# Minibinder mutants against adenylate cyclase

The target is adenylate cyclase from Sulfolobaceae: MIEKEVKIVVEYPSLDELRESLEKELKLLDIEKQEDIYFNYVYRNFKITDEAVRIRVNNKGIELTYKGPKLHSSLKAREEISIIVNDLNKTIELLRKIGFYPVITIKKSRINYLDKSFIISLDLVENLGQFIEIEAISEISDQEIQNYTSSFIRKYKIKGKLTTKSYLELLIDKYEANPKSNSNTY

The starting binder is: NPGATMEEIFQAAATRQFAASGGLLSDDEIIDMILEELKPYGIKEKAVRLVLSAILREIRAAQ

Co-folded model of the target and the binder:
């Protein structure tokens, strides 16, 4: 299945201010904390192949996900395969036995809203800052999600930049720009 | 597509299935039935599950 989304690096307003505005108009879906453990592979470097393997832990369970290389230059679009697993330590052990190893853990708080046929995620990401992700609940054209995103940015007066980079990629970029804070993560 | 929003469609489906079950099915069971009906329409199953979960939570809270 191809997962397609838009990610905004938000300069302002703060997510607290934005949350206040959204709650007046949009349906709150949930609030969650996510701990994402990312793995690389001993037989091919996922940074080079543009792949990802992740275990996500939250209050609803544990999800193992593979993400394929980007399929689109202007949107975050990737093949995504996910399964629910029931034992974190055994899942990590299994991955290690077949050639995967953990490289970065990313922690975030996420608040999800529904607007029409779109899910709006307000993300506060530890060591990275504040972000908005927008995805559709059904198959739509690239133009449709881009038009919605432009309207959303204008309506809520958001100052920010679109990116096709994952939080993993953004964190790696930050650590490579400041090696002293990260000494040997990669 | 017609005159109903996706949110209205999901609300109606969740309300109907909850009532038909007499409140005896789990949220996951109700959601699985609705997702099976919606499969032909190109829905994103994970995203729709998130929406239906929120709706069912509200329905149960109102009982």
């Amino acid at each position: 299945m191809i997962e397609k989304e838009v990610k905004i690096v938000v300069e302002y307003p703060s997510l607290d201010e934005l949350r206040e505005s959204l709650e007046k108009e949009l349906k709150l879906l949930d609030i969650e904390k996510q701990e994402d453990i990312y793995f690389n592979y001993v037989y091919r470097n996922f940074k080079i192949t543009d792949e990802a393997v992740r275990i996500r832990v939250n209050n609803k369970g544990i999800e193992l996900t593979y993400k394929g290389p980007k399929l689109h230059s202007s949107l975050k679009a990737r093949e995504e395969i996910s399964i629910i697993v029931n034992d974190l330590n055994k899942t990590i052990e299994l991955l290690r036995k077949i050639g995967f190893y953990p490289v970065i853990t990313i922690k975030k708080s996420r608040i999800n809203y529904l607007d029409k046929s779109f899910i709006i995620s307000l993300d506060l990401v530890e060591n990275l800052g504040q972000f908005i992700e927008i995805e559709a609940i059904s198959e739509i054209s690239d133009q449709e999600i881009q038009n919605y995103t432009s309207s959303f940015i204008r309506k809520y007066k958001i100052k920010g930049k679109l990116t096709t980079k994952s939080y993993l990629e953004l964190l790696i970029d930050k650590y490579e720009a400041n090696p002293k804070s990260n000494s040997n993560t990669y | 597509n017609p005159g109903a929003t996706m949110e209205e469609i999901f609300q109606a489906a969740a309300t109907r299935q909850f009532a038909a079950s007499g409140g005896l099915l789990s949220d996951d069971e109700i959601i699985d039935m609705i997702l099976e009906e919606l499969k032909p329409y190109g829905i994103k199953e994970k995203a729709v599950r998130l929406v239906l979960s929120a709706i069912l939570r509200e329905i149960r809270a109102a009982q």

All structures and binding outcomes here are computed predictions, and none is a laboratory measurement.

(1) What is the verdict on A54M/R57Y, with the starting binder as the template? Unfavorable: predicted binding is far weaker. In the binder's third helix, Ala54 rests against the target's Leu29, and Arg57 hydrogen-bonds to that leucine's backbone. The mutant cannot be placed on the target with confidence, so its contacts are unknown. Methionine may be too bulky, and tyrosine may fail to replace the hydrogen bond, but their effects cannot be separated. The template stays.

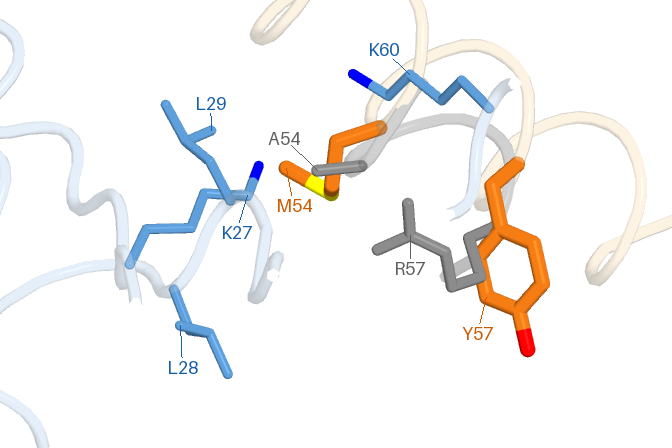
A54M/R57Y is shown with old side chains in gray, new ones in orange, and the target's Lys27, Leu28, Leu29 and Lys60 in blue. Dashes in these pictures mark polar contacts in a single prediction; a bond that most other predictions lack is treated as absent in the text.

(2) Suppose we need a binder at least as good as the template. Does K46Q/E58K clear that bar? No, it is predicted to fall short. In helix 3, Lys46 forms a salt bridge with the target's Glu63, as Glu58 does with the target's Lys27. Gln46 only grazes the target, Lys58 finds no lasting partner, and the binder's Met6 loses its contact with the target's Ile137. Giving up the charge pairs while putting a lysine near Lys27 plausibly explains the decline. Neither mutation is kept.

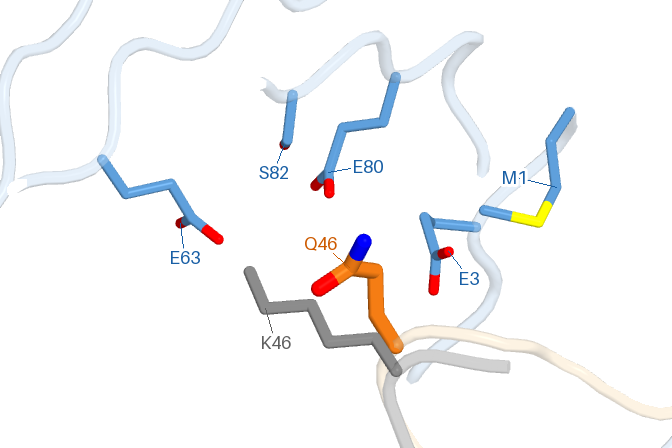
K46Q is shown with the target's Glu63, Glu80 and Ser82.

(3) Is A47M/R57F predicted to bind more strongly than the template? No, it appears to bind more weakly, and is dropped. In helix 3, Ala47 touches the target's Ile137, while Met47 also reaches its Ile119 and Glu135. The Phe57 side chain cannot donate arginine's hydrogen bond and makes no stable contact. The binder's Lys44 switches its salt bridge from the target's Glu139 to Glu135 and loses a hydrogen bond to the target's Ile2 backbone. Either the missing arginine or crowding by methionine could be responsible.

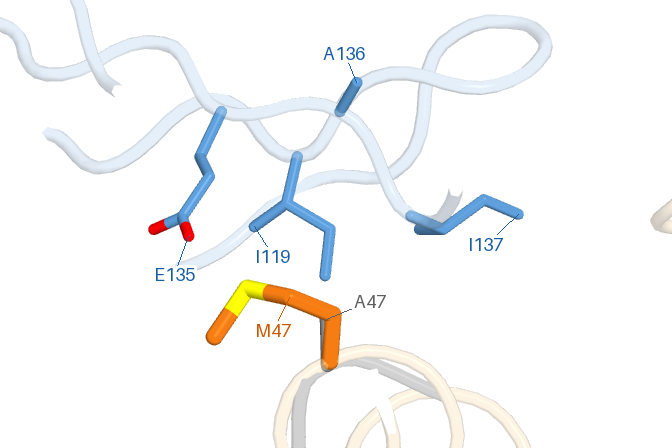
A47M is shown with the target's Ile119, Glu135, Ala136 and Ile137.

(4) Briefly, what does G42N do to predicted binding? Essentially nothing. Gly42, in the loop before helix 3, makes a backbone-to-backbone hydrogen bond with the target's Glu139. Asn42 keeps this bond and also lies against Glu139. A main-chain bond needs no particular side chain, which may explain the tolerance. The template keeps glycine.

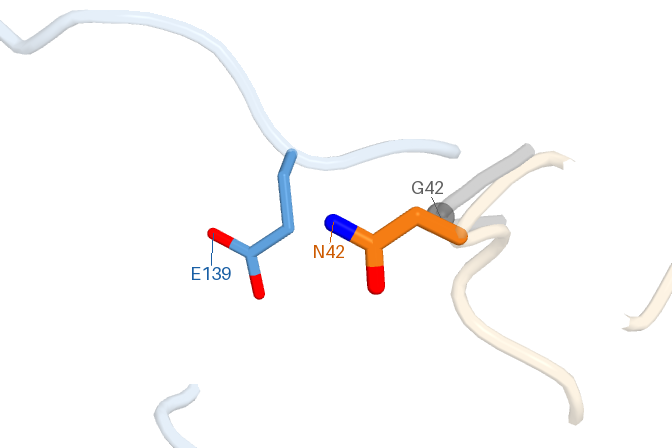
G42N is shown with the target's Glu139.

(5) Is it correct to say that G42H/L50I outperforms the template? No, predicted binding is on par. His42 behaves like asparagine, keeping the backbone bond and leaning on the target's Glu139. In helix 3, Leu50 spans the target's Leu29, Asp30, Asn112 and Ile119. Ile50 retains only the hydrophobic partners, Leu29 and Ile119, and the binder's Val51 now also meets Ile119. These small gains and losses seem to matter little, and the template is unchanged.

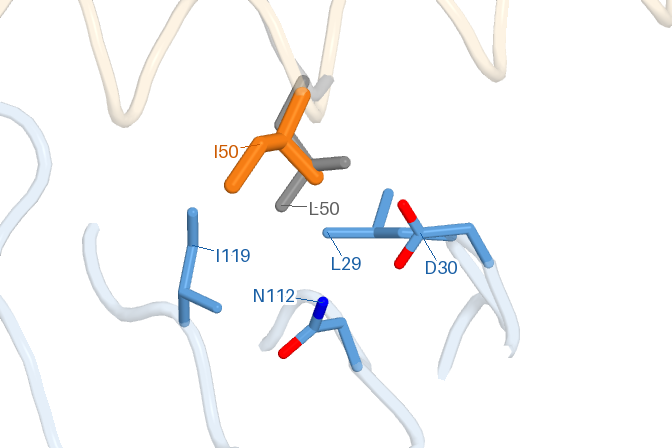
L50I is shown with the target's Leu29, Asp30, Asn112 and Ile119.

(6) What is the verdict on I43L? Favorable: stronger binding is predicted. Ile43, in the same binder loop, only brushes the target's Ile137 and Ser138, whereas Leu43 settles against both. Leucine branches farther from the backbone, which probably lets the same hydrophobic bulk fit this surface better. The binder's Met6 also gains contact with the target's Ser117. The improvement comes even though Gly42 and Lys44 lose their hydrogen bonds to the target's Glu139 and Ile2, respectively. This mutant becomes the template.

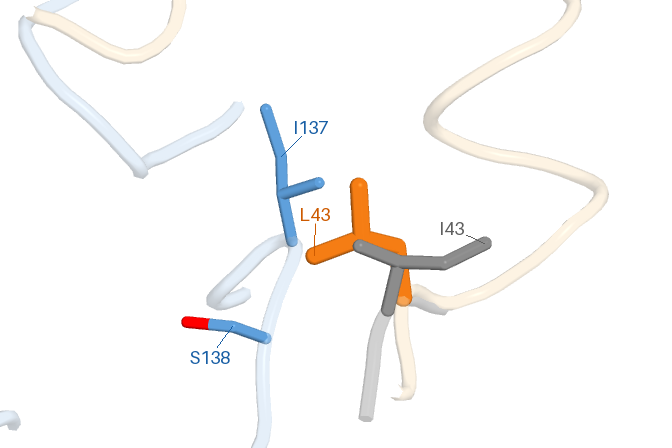
I43L is shown with the target's Ile137 and Ser138.

(7) Does L43A/E45K at least match the new template? No, it is predicted to fall far short. Ala43 hardly reaches the target's Ile137 and Ser138, and position 45, at the start of helix 3, has no steady partner as either glutamate or lysine. Lost leucine packing is the likelier cause, given the previous mutant, although the charge reversal may contribute. The binder's Gly42 regains its backbone bond without rescuing the design. The template stands.

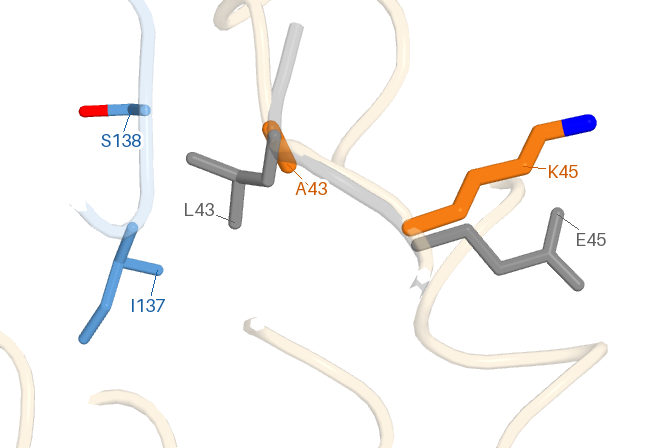
L43A/E45K is shown with the target's Ile137 and Ser138.

(8) Is K44L/K46M expected to bind more strongly than the template? No, it appears to bind far more weakly. In the binder's loop, Leu44 keeps lysine's backbone bond with the target's Ile137 and adds packing against its Met1 and Glu3, but loses the hydrogen bond to its Ala136 backbone. Met46 trades salt bridges with the target's Glu63 and Glu80 for packing against Glu63, Ser82 and Ile84. Removing both positive charges beside an acidic surface probably costs more than the packing returns. Both lysines stay.

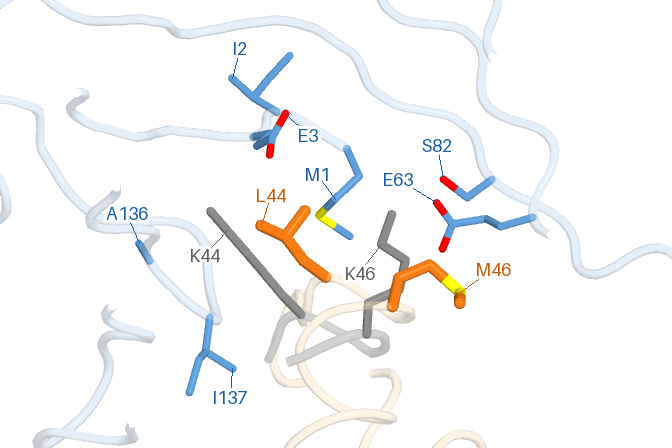
K44L/K46M is shown with the target's Met1, Glu3, Glu63, Ser82, Ala136 and Ile137.

(9) In short, how does Y41R/V48A affect predicted binding? It improves it. Tyr41, in helix 2, has no stable target contact, and Arg41 only skims the target's Ser138 and Glu139. Position 48, in helix 3, scarcely meets the target's Ile137 before or after, so direct contacts do not explain the gain. Elsewhere, the binder's Thr5 now touches the target's Lys116, and its Met6 and Glu7 form backbone hydrogen bonds with the target's Ser117 and Lys116, while the binder's Leu43 and Ala47 lose some packing. The binder may have shifted to seat helix 1 better. Both mutations enter the template.

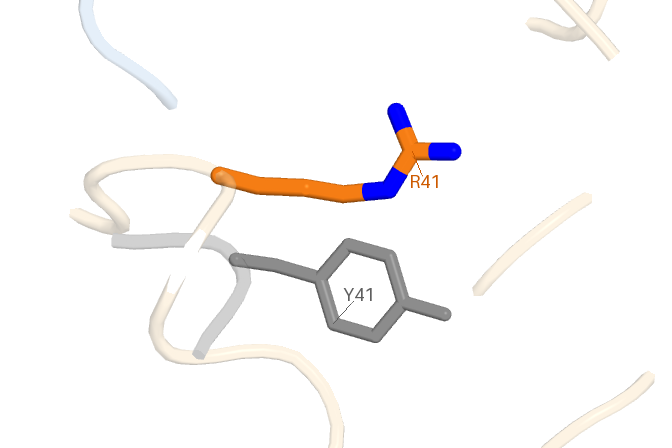
Y41R is shown with no target residue close enough to be drawn.

(10) If the bar is to equal the template, does K46N/E58Q clear it? Yes, it matches the template in predicted binding. Asn46 gives up the salt bridge with the target's Glu63, but also removes a positive charge from beside the target's Arg54 and Arg56. Gln58 still engages the target's Lys27, through a hydrogen bond in place of a salt bridge, and the binder's Lys44 gains a salt bridge with the target's Glu135. This suggests that the charge reversal at 58 is the more harmful part of K46Q/E58K, though no mutant isolates it. The template is retained.

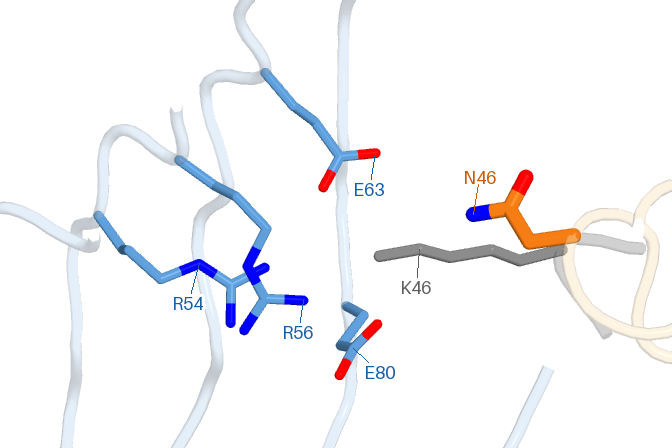
K46N is shown with the target's Arg54, Arg56, Glu63 and Glu80.

(11) Is L50R predicted to bind more strongly than the template? No, it appears comparable. Arginine's long side chain preserves leucine's packing against the target's Leu29, Asp30 and Asn112. Its tip adds salt bridges with the target's Asp30 and Glu32, but lies near the target's Lys60. Repulsion and the cost of stripping water from a charge may cancel the gain. The binder keeps Leu50.

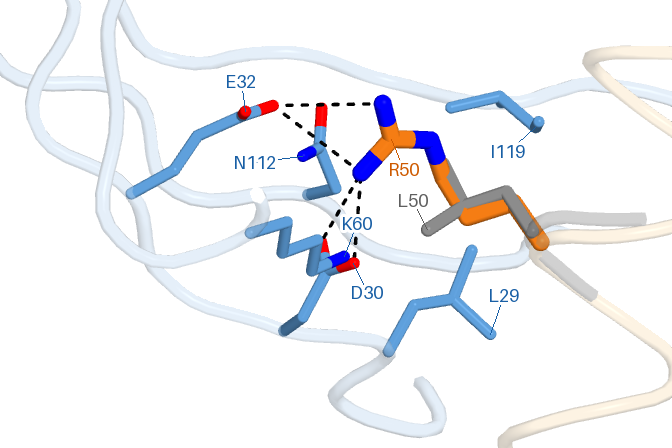
L50R is shown with the target's Leu29, Asp30, Glu32, Lys60, Asn112 and Ile119.

(12) Is it fair to say that R41E/A54L outperforms the template? No, it is predicted to underperform by a wide margin. Glu41, like arginine, only skims the target's Ser138 and Glu139, though its charge may suit that glutamate less well. Leu54 reaches the target's Lys27 as well as Leu29, and the binder's Glu7 gains a salt bridge with Lys27, but the binder's Arg57 loses its bond to the Leu29 backbone. Together with A54M/R57Y, this suggests that bulk at 54 pushes helix 3 away from the target strand, although neither mutant changes 54 alone. Both mutations are discarded.

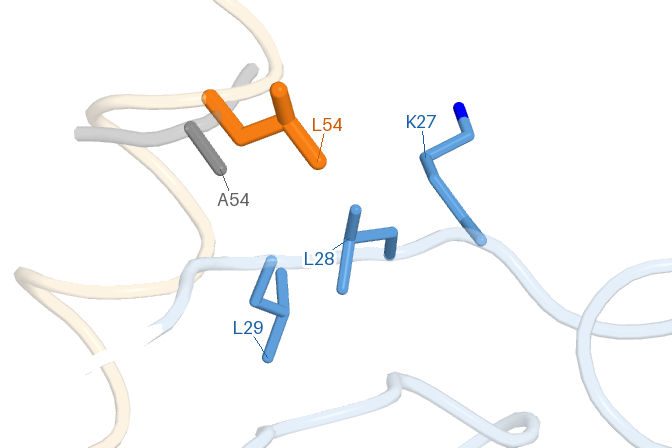
A54L is shown with the target's Lys27, Leu28 and Leu29.

(13) What is the verdict on V51A/E58D? Favorable: modelled binding is stronger. In helix 3, Val51 contacts the target's Leu29, Leu114, Ile119 and Ile137, whereas Ala51 touches only Leu114. Asp58 keeps the salt bridge with the target's Lys27 on a shorter side chain. The binder's Glu7 gains a hydrogen bond to the target's Lys116 backbone, despite nearing the target's Asp115, and Leu43 again meets the target's Ser138. Shorter side chains may let the binder sit closer, though neither mutation can be credited alone. This mutant becomes the template.

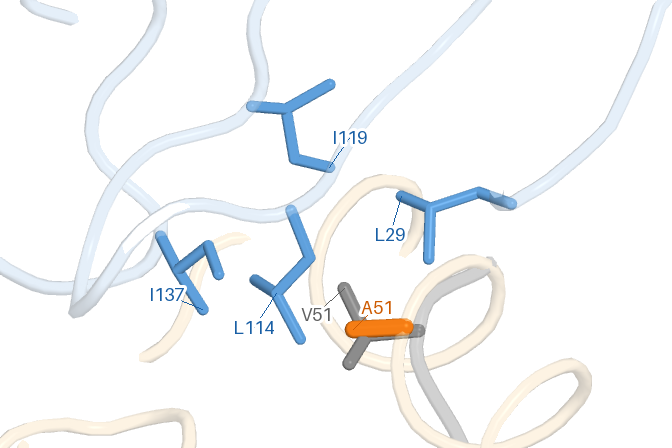
V51A is shown with the target's Leu29, Leu114, Ile119 and Ile137.

(14) Is E7Q/K46R at least as good as the template? Yes, it is predicted to match it. In helix 1, Gln7 keeps glutamate's packing against the target's Leu114 and Lys116 and its bonds to the Lys116 backbone, without placing a negative charge near the target's Asp115. Arg46 pairs with the target's Glu135 instead of Glu63 and no longer sits close to the target's Arg54. Relieving these like-charge approaches brings no net gain, so they may cost little. Neither mutation is adopted.

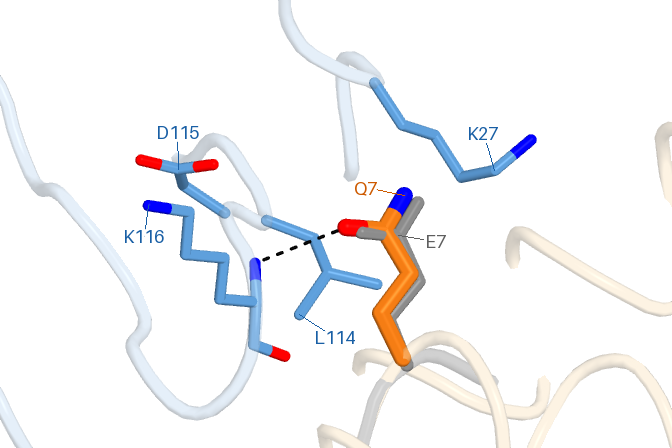
E7Q is shown with the target's Lys27, Leu114, Asp115 and Lys116.

(15) Briefly, what does A20K/G42K do to predicted binding? It has no real effect. Position 20, in helix 1, makes no lasting target contact as alanine or lysine. Lys42 lies against the target's Glu139 but lacks glycine's backbone bond to it. As with I43L, that bond appears dispensable. The template is unchanged.

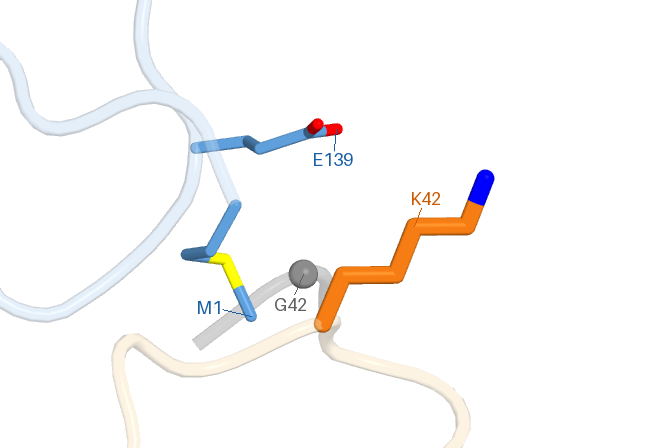
G42K is shown with the target's Met1 and Glu139.

The best design overall carries Y41R/I43L/V48A/V51A/E58D. It has a confidently modelled interface and is predicted to bind far better than the starting binder.

Its sequence is: NPGATMEEIFQAAATRQFAASGGLLSDDEIIDMILEELKPRGLKEKAARLALSAILRDIRAAQ

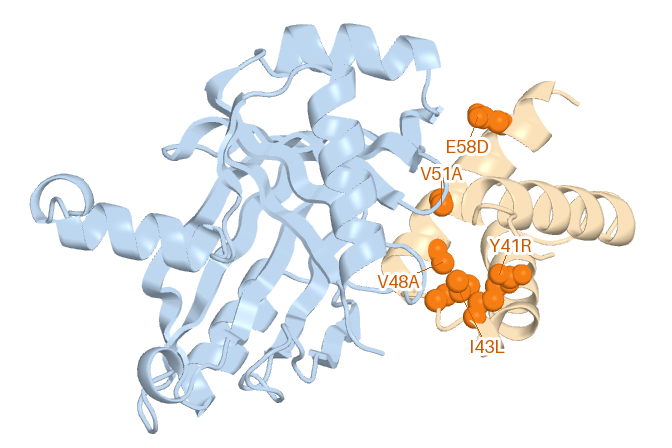
The whole final complex is shown with the target in pale blue, the binder in pale orange, and side chains that differ from the start as orange spheres.

The predictions favor a binder that grips exposed target backbone and fits closely over the hydrophobic surface of the target's Leu29, Leu114, Ile119 and Ile137. In helix 1, Met6 and Glu7 hydrogen-bond to the target's loop at Ser117 and Lys116, with glutamine apparently acceptable at 7, while the binder's Phe10 covers Ile137. In the binder's loop, leucine at 43 is the only improvement shown in isolation, and Lys44 bonds to the Ile137 backbone while pairing with the target's Glu3 and Glu135.

Along helix 3, the predictions favor alanine at 47, 48, 51 and 54, arginine at 57 for the backbone of the target's Leu28 and Leu29, and aspartate or another hydrogen-bond acceptor at 58 for the target's Lys27. These preferences, like that for arginine at 41, rest on paired mutations. Binder positions 42 and 50 tolerate every replacement tried, and 46 appears to accept asparagine or arginine. The changes to avoid, as far as paired mutations can tell, are enlarging 47 or 54, putting an aromatic residue at 57, trimming 43 to alanine, making 58 positive, and replacing both Lys44 and Lys46 with hydrophobic residues.